The starting design is an 82-residue helical minibinder modelled against the molecular chaperone Skp from Cloacibacillus, whose sequence here may cover just one domain. All structures and binding effects described come from computation rather than measurement.

Target sequence: MNIKKAAASILAAAIAAASPFSPLPARAQEVAVVDVVRVVDASVPGKAGQRYIDGLKKELDAELENFKKSLGEIKEDDPRLARKQAQLSARYQSEFSRVTGLLTAELRRVTSEWLNGNKQGATVVIPAGTTLAAAPESDVNAEILRRLNTAAIDFSLKETGKGDRVK

Starting design: MKEELIEKLEKLLQKAVFVKGDYRNFKFLQELFNYVKQYKDDPIILETVIENYKKEMKEYVGDNEEFLKLLKEFIKTAKEIL

Structure prediction before any mutation:
Amino acid sequence: MNIKKAAASILAAAIAAASPFSPLPARAQEVAVVDVVRVVDASVPGKAGQRYIDGLKKELDAELENFKKSLGEIKEDDPRLARKQAQLSARYQSEFSRVTGLLTAELRRVTSEWLNGNKQGATVVIPAGTTLAAAPESDVNAEILRRLNTAAIDFSLKETGKGDRVK
Amino acid sequence: MKEELIEKLEKLLQKAVFVKGDYRNFKFLQELFNYVKQYKDDPIILETVIENYKKEMKEYVGDNEEFLKLLKEFIKTAKEIL
Repeated sequence: MNIKKAAASILAAAIAAASPFSPLPARAQEVAVVDVVRVVDASVPGKAGQRYIDGLKKELDAELENFKKSLGEIKEDDPRLARKQAQLSARYQSEFSRVTGLLTAELRRVTSEWLNGNKQGATVVIPAGTTLAAAPESDVNAEILRRLNTAAIDFSLKETGKGDRVK
Repeated sequence: MKEELIEKLEKLLQKAVFVKGDYRNFKFLQELFNYVKQYKDDPIILETVIENYKKEMKEYVGDNEEFLKLLKEFIKTAKEIL
């Protein structure tokens, strides 16, 4: 089974390299913080991914509406409608995972490149979503965003084959 | 039980696909769900994640009342894990 569906959430895996409960005080400059959601959403490739997924949602919404019309008058709890919604939801989530996986891979790459050459003394980058608080100088959003904006991702390319037509 | 609560969250995520909204709305919820699954056994981190996402939900969901209603139900259910 494909455990990699959780990989879009695994940006937090970089967190495991830091010990937030060190018995000695750590300097704030040794940890950098990135607001992953905000950085990806503001980025050029992130916005392209948004357009791709929003286009898919429009197509799936229309497909569901056409299916409802083909059934005529039905109750909202009709099992045929529920099955169709589950099918379309699975298609949306599969594509969402693929797109966010591509974005996450690029974010991880540029963050690692920044980390390897940074002059702040940072040894780890953690996502803001898991922090109670962070000093402003630990925030590296702007630098990571600038680097992410140089990435080019073609969301229409799939590794294993032609477009999947679900039946 | 935590497994029942995770299943309820997963069903809310499935419903979210067809709520009026966009990529940013769904992404916000999906990432919260992934963190909840990851940290369900660490109440300090889990509580931190939930509170951070509560603070940010207006920015990422805005005035989308239908999505906000689903998100608030999601957050309420996630807090029961604590």

The binder's first helix ends with Val17 against target Ser89 and Tyr92, and Phe18 against target Leu64 and Leu88. Its second helix gathers Tyr23, Phe26, Lys27 and Gln30 around target Phe96. On its third helix, Glu56 and Glu59 form salt bridges with target Arg38, while Thr48 and Asn52 meet the target stretch from Gly129 to Leu132. Each variant is built on, and compared with, the best design so far, called the current lead.

Phe18→Thr, Asp22→Asn and Tyr35→Arg together are predicted to be neutral and are not kept. Phe18 lies against target Leu64, Gln85, Leu88 and Ser89, whereas the smaller threonine retains only Gln85. Binder loop residue 22 still grazes the target, position 35 moves from target Thr130 to Gly129, and binder Asn52 loses its hydrogen bonds to the target backbone. These losses appear to cost little.

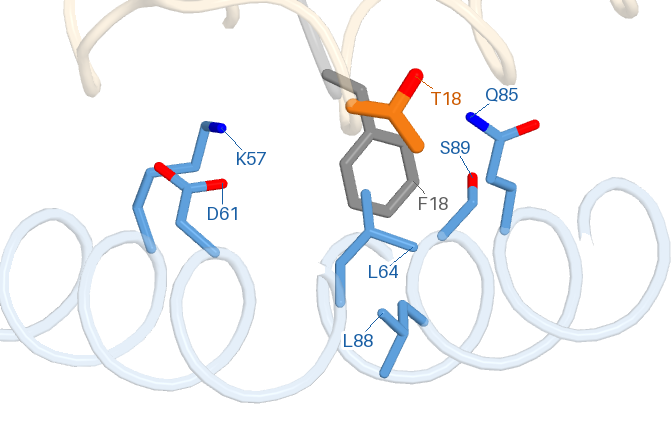
Phe18→Thr near target Leu64, Gln85, Leu88 and Ser89, with the old side chain gray, the new one orange and target residues blue. The close-ups each come from a single predicted structure, whose polar contacts are dashed; some don't hold up in repeat predictions, and the text doesn't count them.

Tyr23→Leu is predicted to be deleterious. The tyrosine rests on target Gln50, Ile53, Phe96 and Thr100, with a backbone hydrogen bond to Asp54. Leucine reaches only Gln50 and Phe96, the hydrogen bond moves to Gln50, and the binder shifts. A shorter aliphatic side chain probably cannot span these target helices as the ring does.

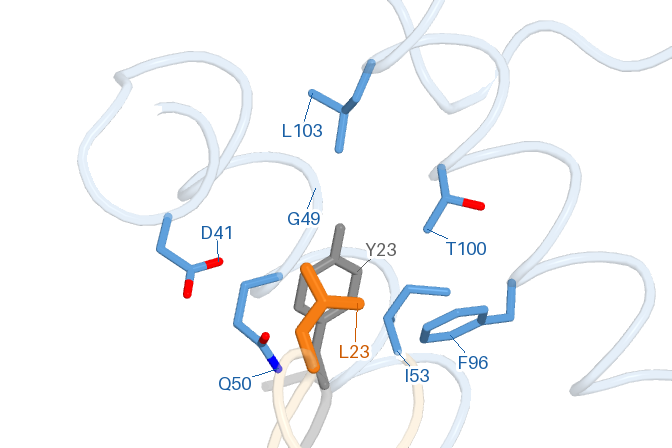
Tyr23→Leu among target Gln50, Ile53, Phe96 and Thr100.

With Phe18→Val, Phe26→Ala and Glu56→Arg, predicted binding is about the same, and the current lead stands. Val18 settles against target Ser89 and Tyr92, while Ala26 keeps target Phe96 but gives up Tyr92 and Gln93. The charge reversal at binder position 56 switches its salt bridge from target Arg38 to Asp35. Binder Tyr23 also gains a hydrogen bond to target Thr100, which may help offset the lost rings.

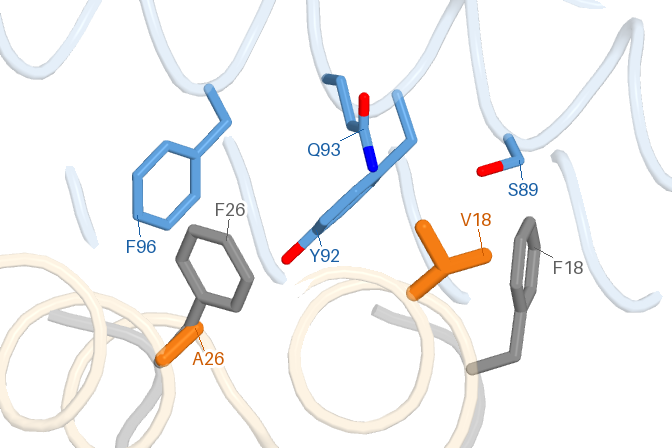
Phe18→Val and Phe26→Ala near target Ser89, Tyr92, Gln93 and Phe96, with the old binder laid onto the new pose.

Combining Val17→Ala, Phe26→Asp and Asn34→Lys is predicted to be severely damaging. The binder can no longer be placed reliably, so there are no new contacts to read. A carboxylate facing target Tyr92 and Phe96 is a plausible cause, as is reduced packing at binder position 17, but the mutations cannot be separated.

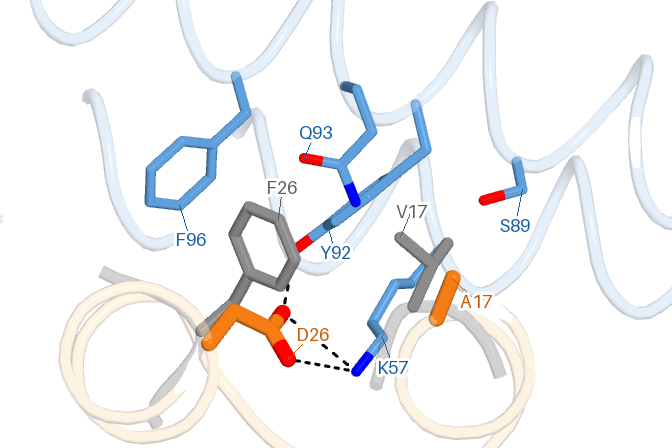
Phe26→Asp and Val17→Ala with target Lys57, Ser89, Tyr92 and Phe96.

With Lys27→Asn, Tyr39→Phe and Glu56→Asp, the modelled interface improves, and this variant becomes the current lead. Phe39, on the second helix, sits against target Thr130, which the tyrosine only brushes. Asn27 stays on target Phe96 but forfeits the salt bridge to Asp41, and binder Asp56 lies near the like-charged target Asp35. Closer packing may outweigh the poorer charge pairing, though the contacts do not clearly explain the gain.

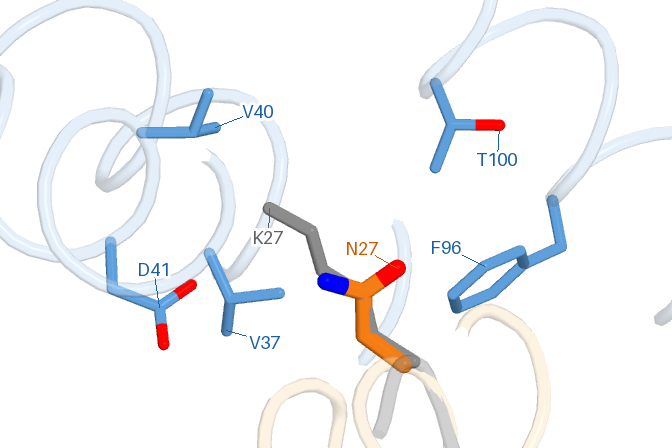
Lys27→Asn beside target Val37, Val40, Asp41 and Phe96.

A variant carrying Gly21→Tyr, Phe26→Trp and Tyr60→Glu is predicted to bind far more weakly, and its position on Skp becomes uncertain. In the current lead, loop residue Gly21 lies near target Lys57, Phe26 against target Tyr92 and Phe96, and Tyr60 against target Val37. The added rings may crowd the interface, and glutamate is a poor partner for valine, so any of the mutations could contribute.

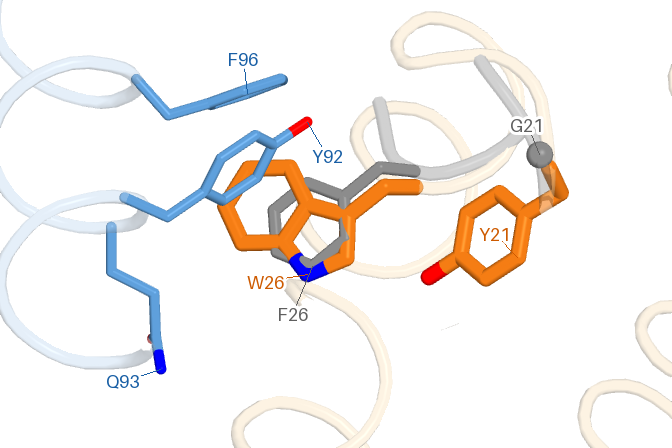
Phe26→Trp and Gly21→Tyr near target Tyr92, Gln93 and Phe96, with the variant laid onto the earlier design's pose.

Tyr23→His alone is predicted to be strongly deleterious, leaving no dependable binding arrangement. Histidine is aromatic, but smaller and more polar than tyrosine. Taken with the leucine result, this suggests that the surface around target Ile53 and Phe96 needs a large, mostly nonpolar ring.

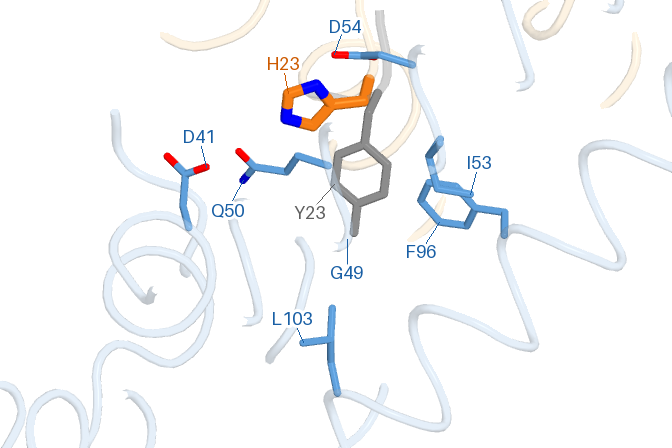
Tyr23→His among target Gln50, Ile53, Asp54 and Phe96.

Gln30→Asn is predicted to be beneficial and is carried forward. The mutation shortens this second-helix side chain by one methylene while preserving its amide. Both residues lean on target Phe96, so the contacts leave the improvement unexplained.

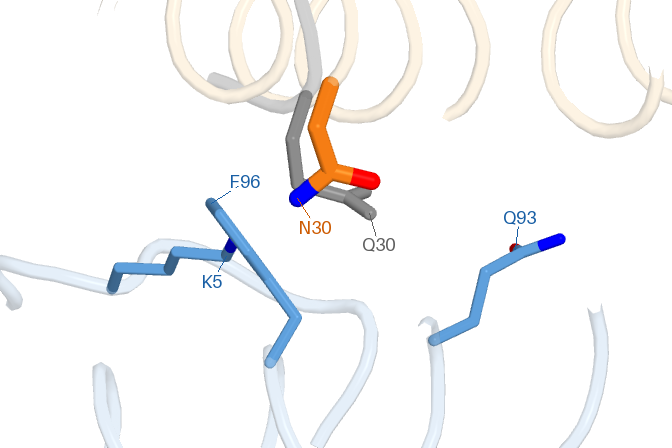
Gln30→Asn beside target Lys5, Gln93 and Phe96.

On introducing Gln14→Lys, Arg24→Trp and Phe26→Val, the modelled interface deteriorates sharply. Position 14, on the binder's first helix, loses its backbone hydrogen bond to target Ser89. Trp24 trades a salt bridge with target Asp41 for packing against Val40, Asp41, Gly46 and Gln50, and binder Val26 falls short of target Tyr92. The binder moves, taking Tyr23 off target Thr100, so the tryptophan's wider footprint apparently fails to compensate.

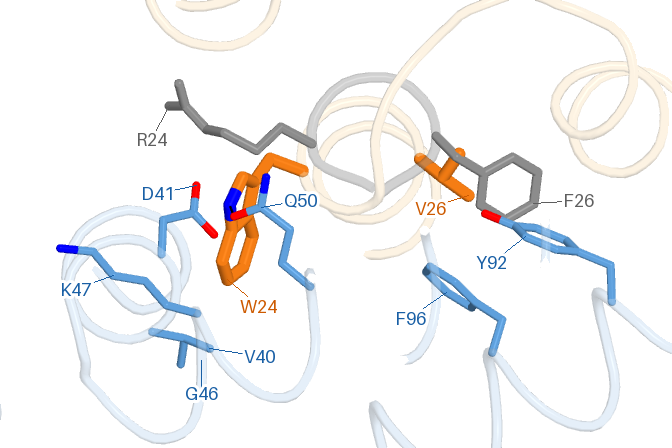
Arg24→Trp and Phe26→Val with target Val40, Asp41, Gln50, Tyr92 and Phe96.

Leu13→Ile, Val17→Met and Asn34→Ser are jointly predicted to be highly damaging. Met17 keeps the backbone hydrogen bond to target Lys57 and the contact with Tyr92, but reaches Leu60 in place of Ser89. Binder position 13 still skims target Gln93, and position 34 has no lasting partner. Such modest differences do not account for so large a drop.

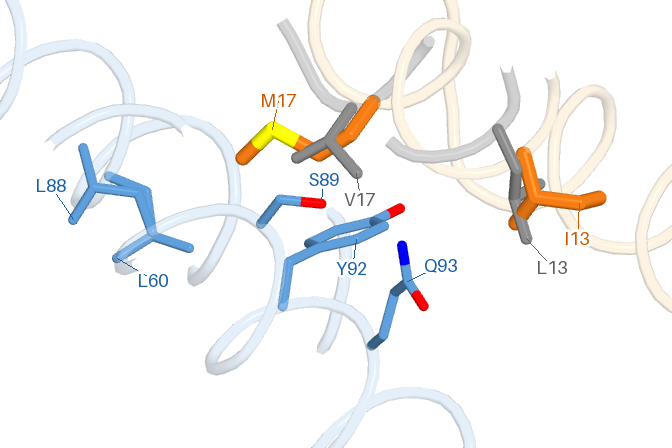
Val17→Met and Leu13→Ile near target Leu60, Ser89, Tyr92 and Gln93.

The variant with Leu13→Val, Phe26→Asn and Gln38→Arg is predicted to bind much more weakly. Asn26 scarcely reaches target Tyr92 and Phe96, while binder positions 13 and 38 keep little or no contact. Binder Val17 also leaves target Ser89, and binder Asp22 approaches the like-charged target Asp54. A polar residue may suit the aromatic patch poorly, although replacing Leu13 could also disturb the binder's own fold.

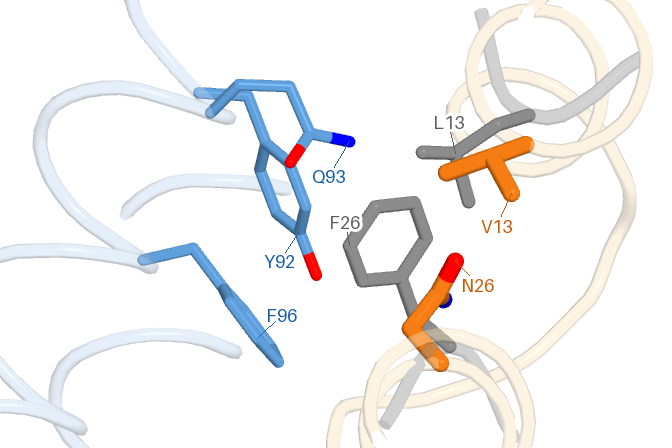
Phe26→Asn and Leu13→Val beside target Tyr92, Gln93 and Phe96.

Phe26→Met, Asn27→His and Asn30→Gln are predicted to be tolerated, without displacing the current lead. Methionine preserves the packing against target Tyr92 and Phe96, and binder Gln30 stays on the latter. His27 adds contacts with target Val37 and Val40 and a hydrogen bond to Asp41, which loses its salt bridge to binder Arg24. Gains and losses may simply cancel.

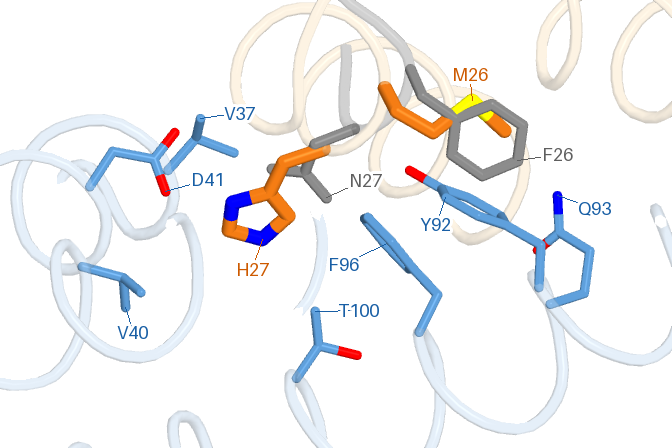
Asn27→His and Phe26→Met with target Val37, Val40, Asp41, Tyr92 and Phe96.

Lys37→Met is predicted to be neutral and is not retained. Neither side chain at this second-helix position holds a contact with Skp, which probably explains why removing the charge matters little.

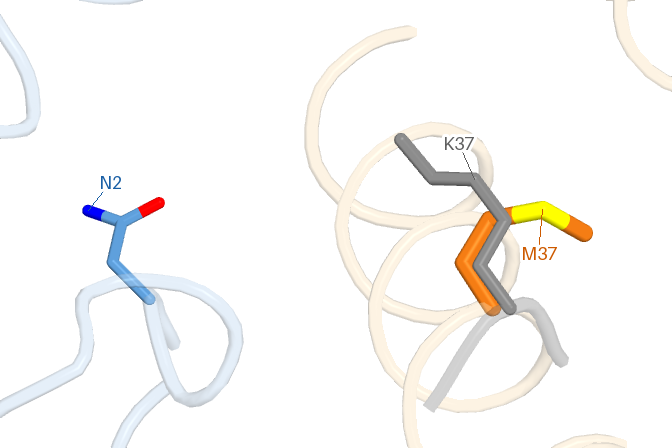
Lys37→Met with target Asn2.

Asn34→Leu leaves the modelled interface essentially unchanged, so the asparagine stays. This site, about a helical turn from binder Lys37, has no consistent target partner whether it is polar or hydrophobic.

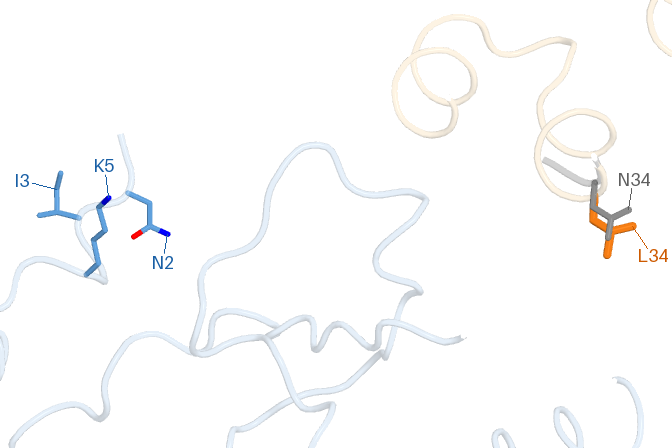
Asn34→Leu with target Asn2, Ile3 and Lys5.

With Asn30→Gln, Tyr35→Ser and Thr48→Tyr, the modelled interface deteriorates. Gln30 still meets target Phe96, but Ser35 loses target Thr130, Tyr48 loses target Leu132, and the binder shifts. Releasing this stretch of Skp is a likely cost, though the variant also undoes the favorable mutation at position 30.

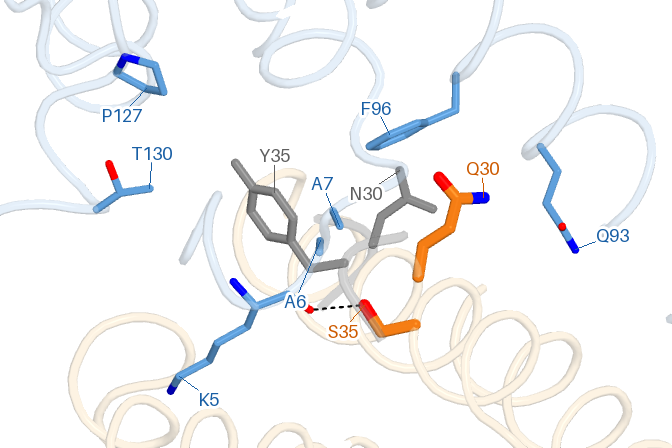
Asn30→Gln and Tyr35→Ser near target Gln93, Phe96, Pro127 and Thr130.

The combination of Phe18→Leu, Gly21→Ser and Leu71→Ala is predicted to bind far more tightly and becomes the current lead. Leu18 keeps target Gln85 while giving up Leu60, Leu64, Leu88 and Ser89. Binder Ser21 grazes target Lys57 as the glycine does, and position 71, on the fourth helix, stays out of contact. The binder repositions, perhaps into a better overall fit, but the contacts neither explain the gain nor single out a mutation.

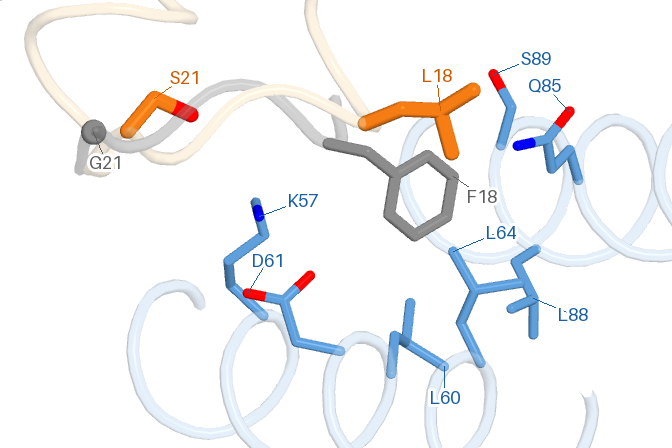
Phe18→Leu and Gly21→Ser near target Lys57, Leu60, Leu64, Gln85 and Leu88.

Gln14→Glu is predicted to be deleterious. The glutamine makes a backbone hydrogen bond with target Ser89, whereas glutamate only brushes Ser89 and Gln93. Since the side chains are similar in size, the added charge probably unsettles this part of the first helix.

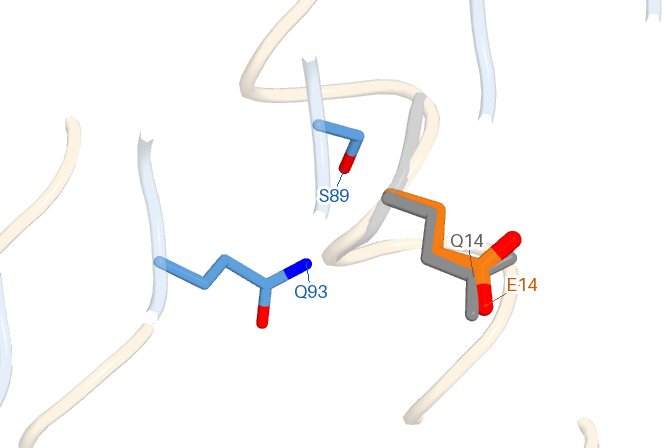
Gln14→Glu beside target Ser89 and Gln93.

The best design overall carries Phe18→Leu, Gly21→Ser, Lys27→Asn, Gln30→Asn, Tyr39→Phe, Glu56→Asp and Leu71→Ala. Its interface is modelled with confidence, and it is predicted to bind far more tightly than the starting design.

Final design: MKEELIEKLEKLLQKAVLVKSDYRNFNFLNELFNYVKQFKDDPIILETVIENYKKDMKEYVGDNEEFLKLAKEFIKTAKEIL

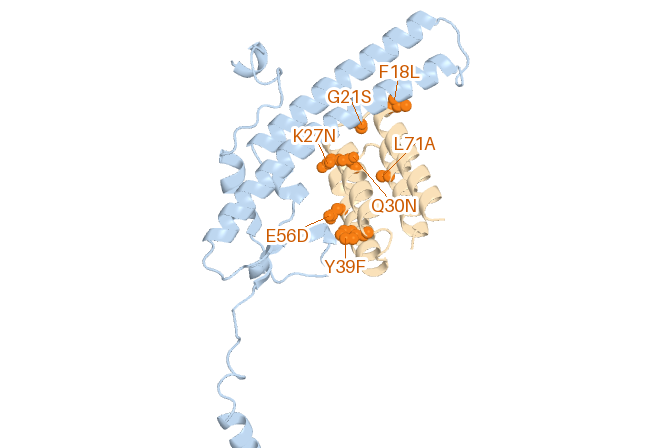
The final complex, with the target pale blue, the binder pale orange and side chains that differ from the start as orange spheres.

The predictions favor a binder centered on target Phe96 and the surrounding helices. The clearest preference is for tyrosine at binder position 23, spanning target Gln50, Ile53, Phe96 and Thr100. Binder position 26 suits phenylalanine, with methionine and alanine tolerated in combinations, and position 30 prefers asparagine to glutamine. On the first helix, the favored residues are an uncharged Gln14 and a compact Val17, which, like binder Val19, makes a backbone hydrogen bond to target Lys57. Position 18 needs no aromatic ring.

Around this center, the best model pairs binder Arg24 with target Asp41, binder Asp56 and Glu59 with target Arg38, and binder Tyr60 with target Val37. Binder Tyr35, Phe39, Thr48 and Val49 cover target Thr130 to Leu132, while the amide of binder Asn52 bonds to the backbone there. The predictions argue directly against leucine or histidine at binder position 23 and glutamate at 14. More tentatively, because the evidence comes from combined mutations, they discourage aspartate, asparagine, valine or tryptophan at 26, replacing Leu13 or Val17, and losing hold of the target stretch around Thr130.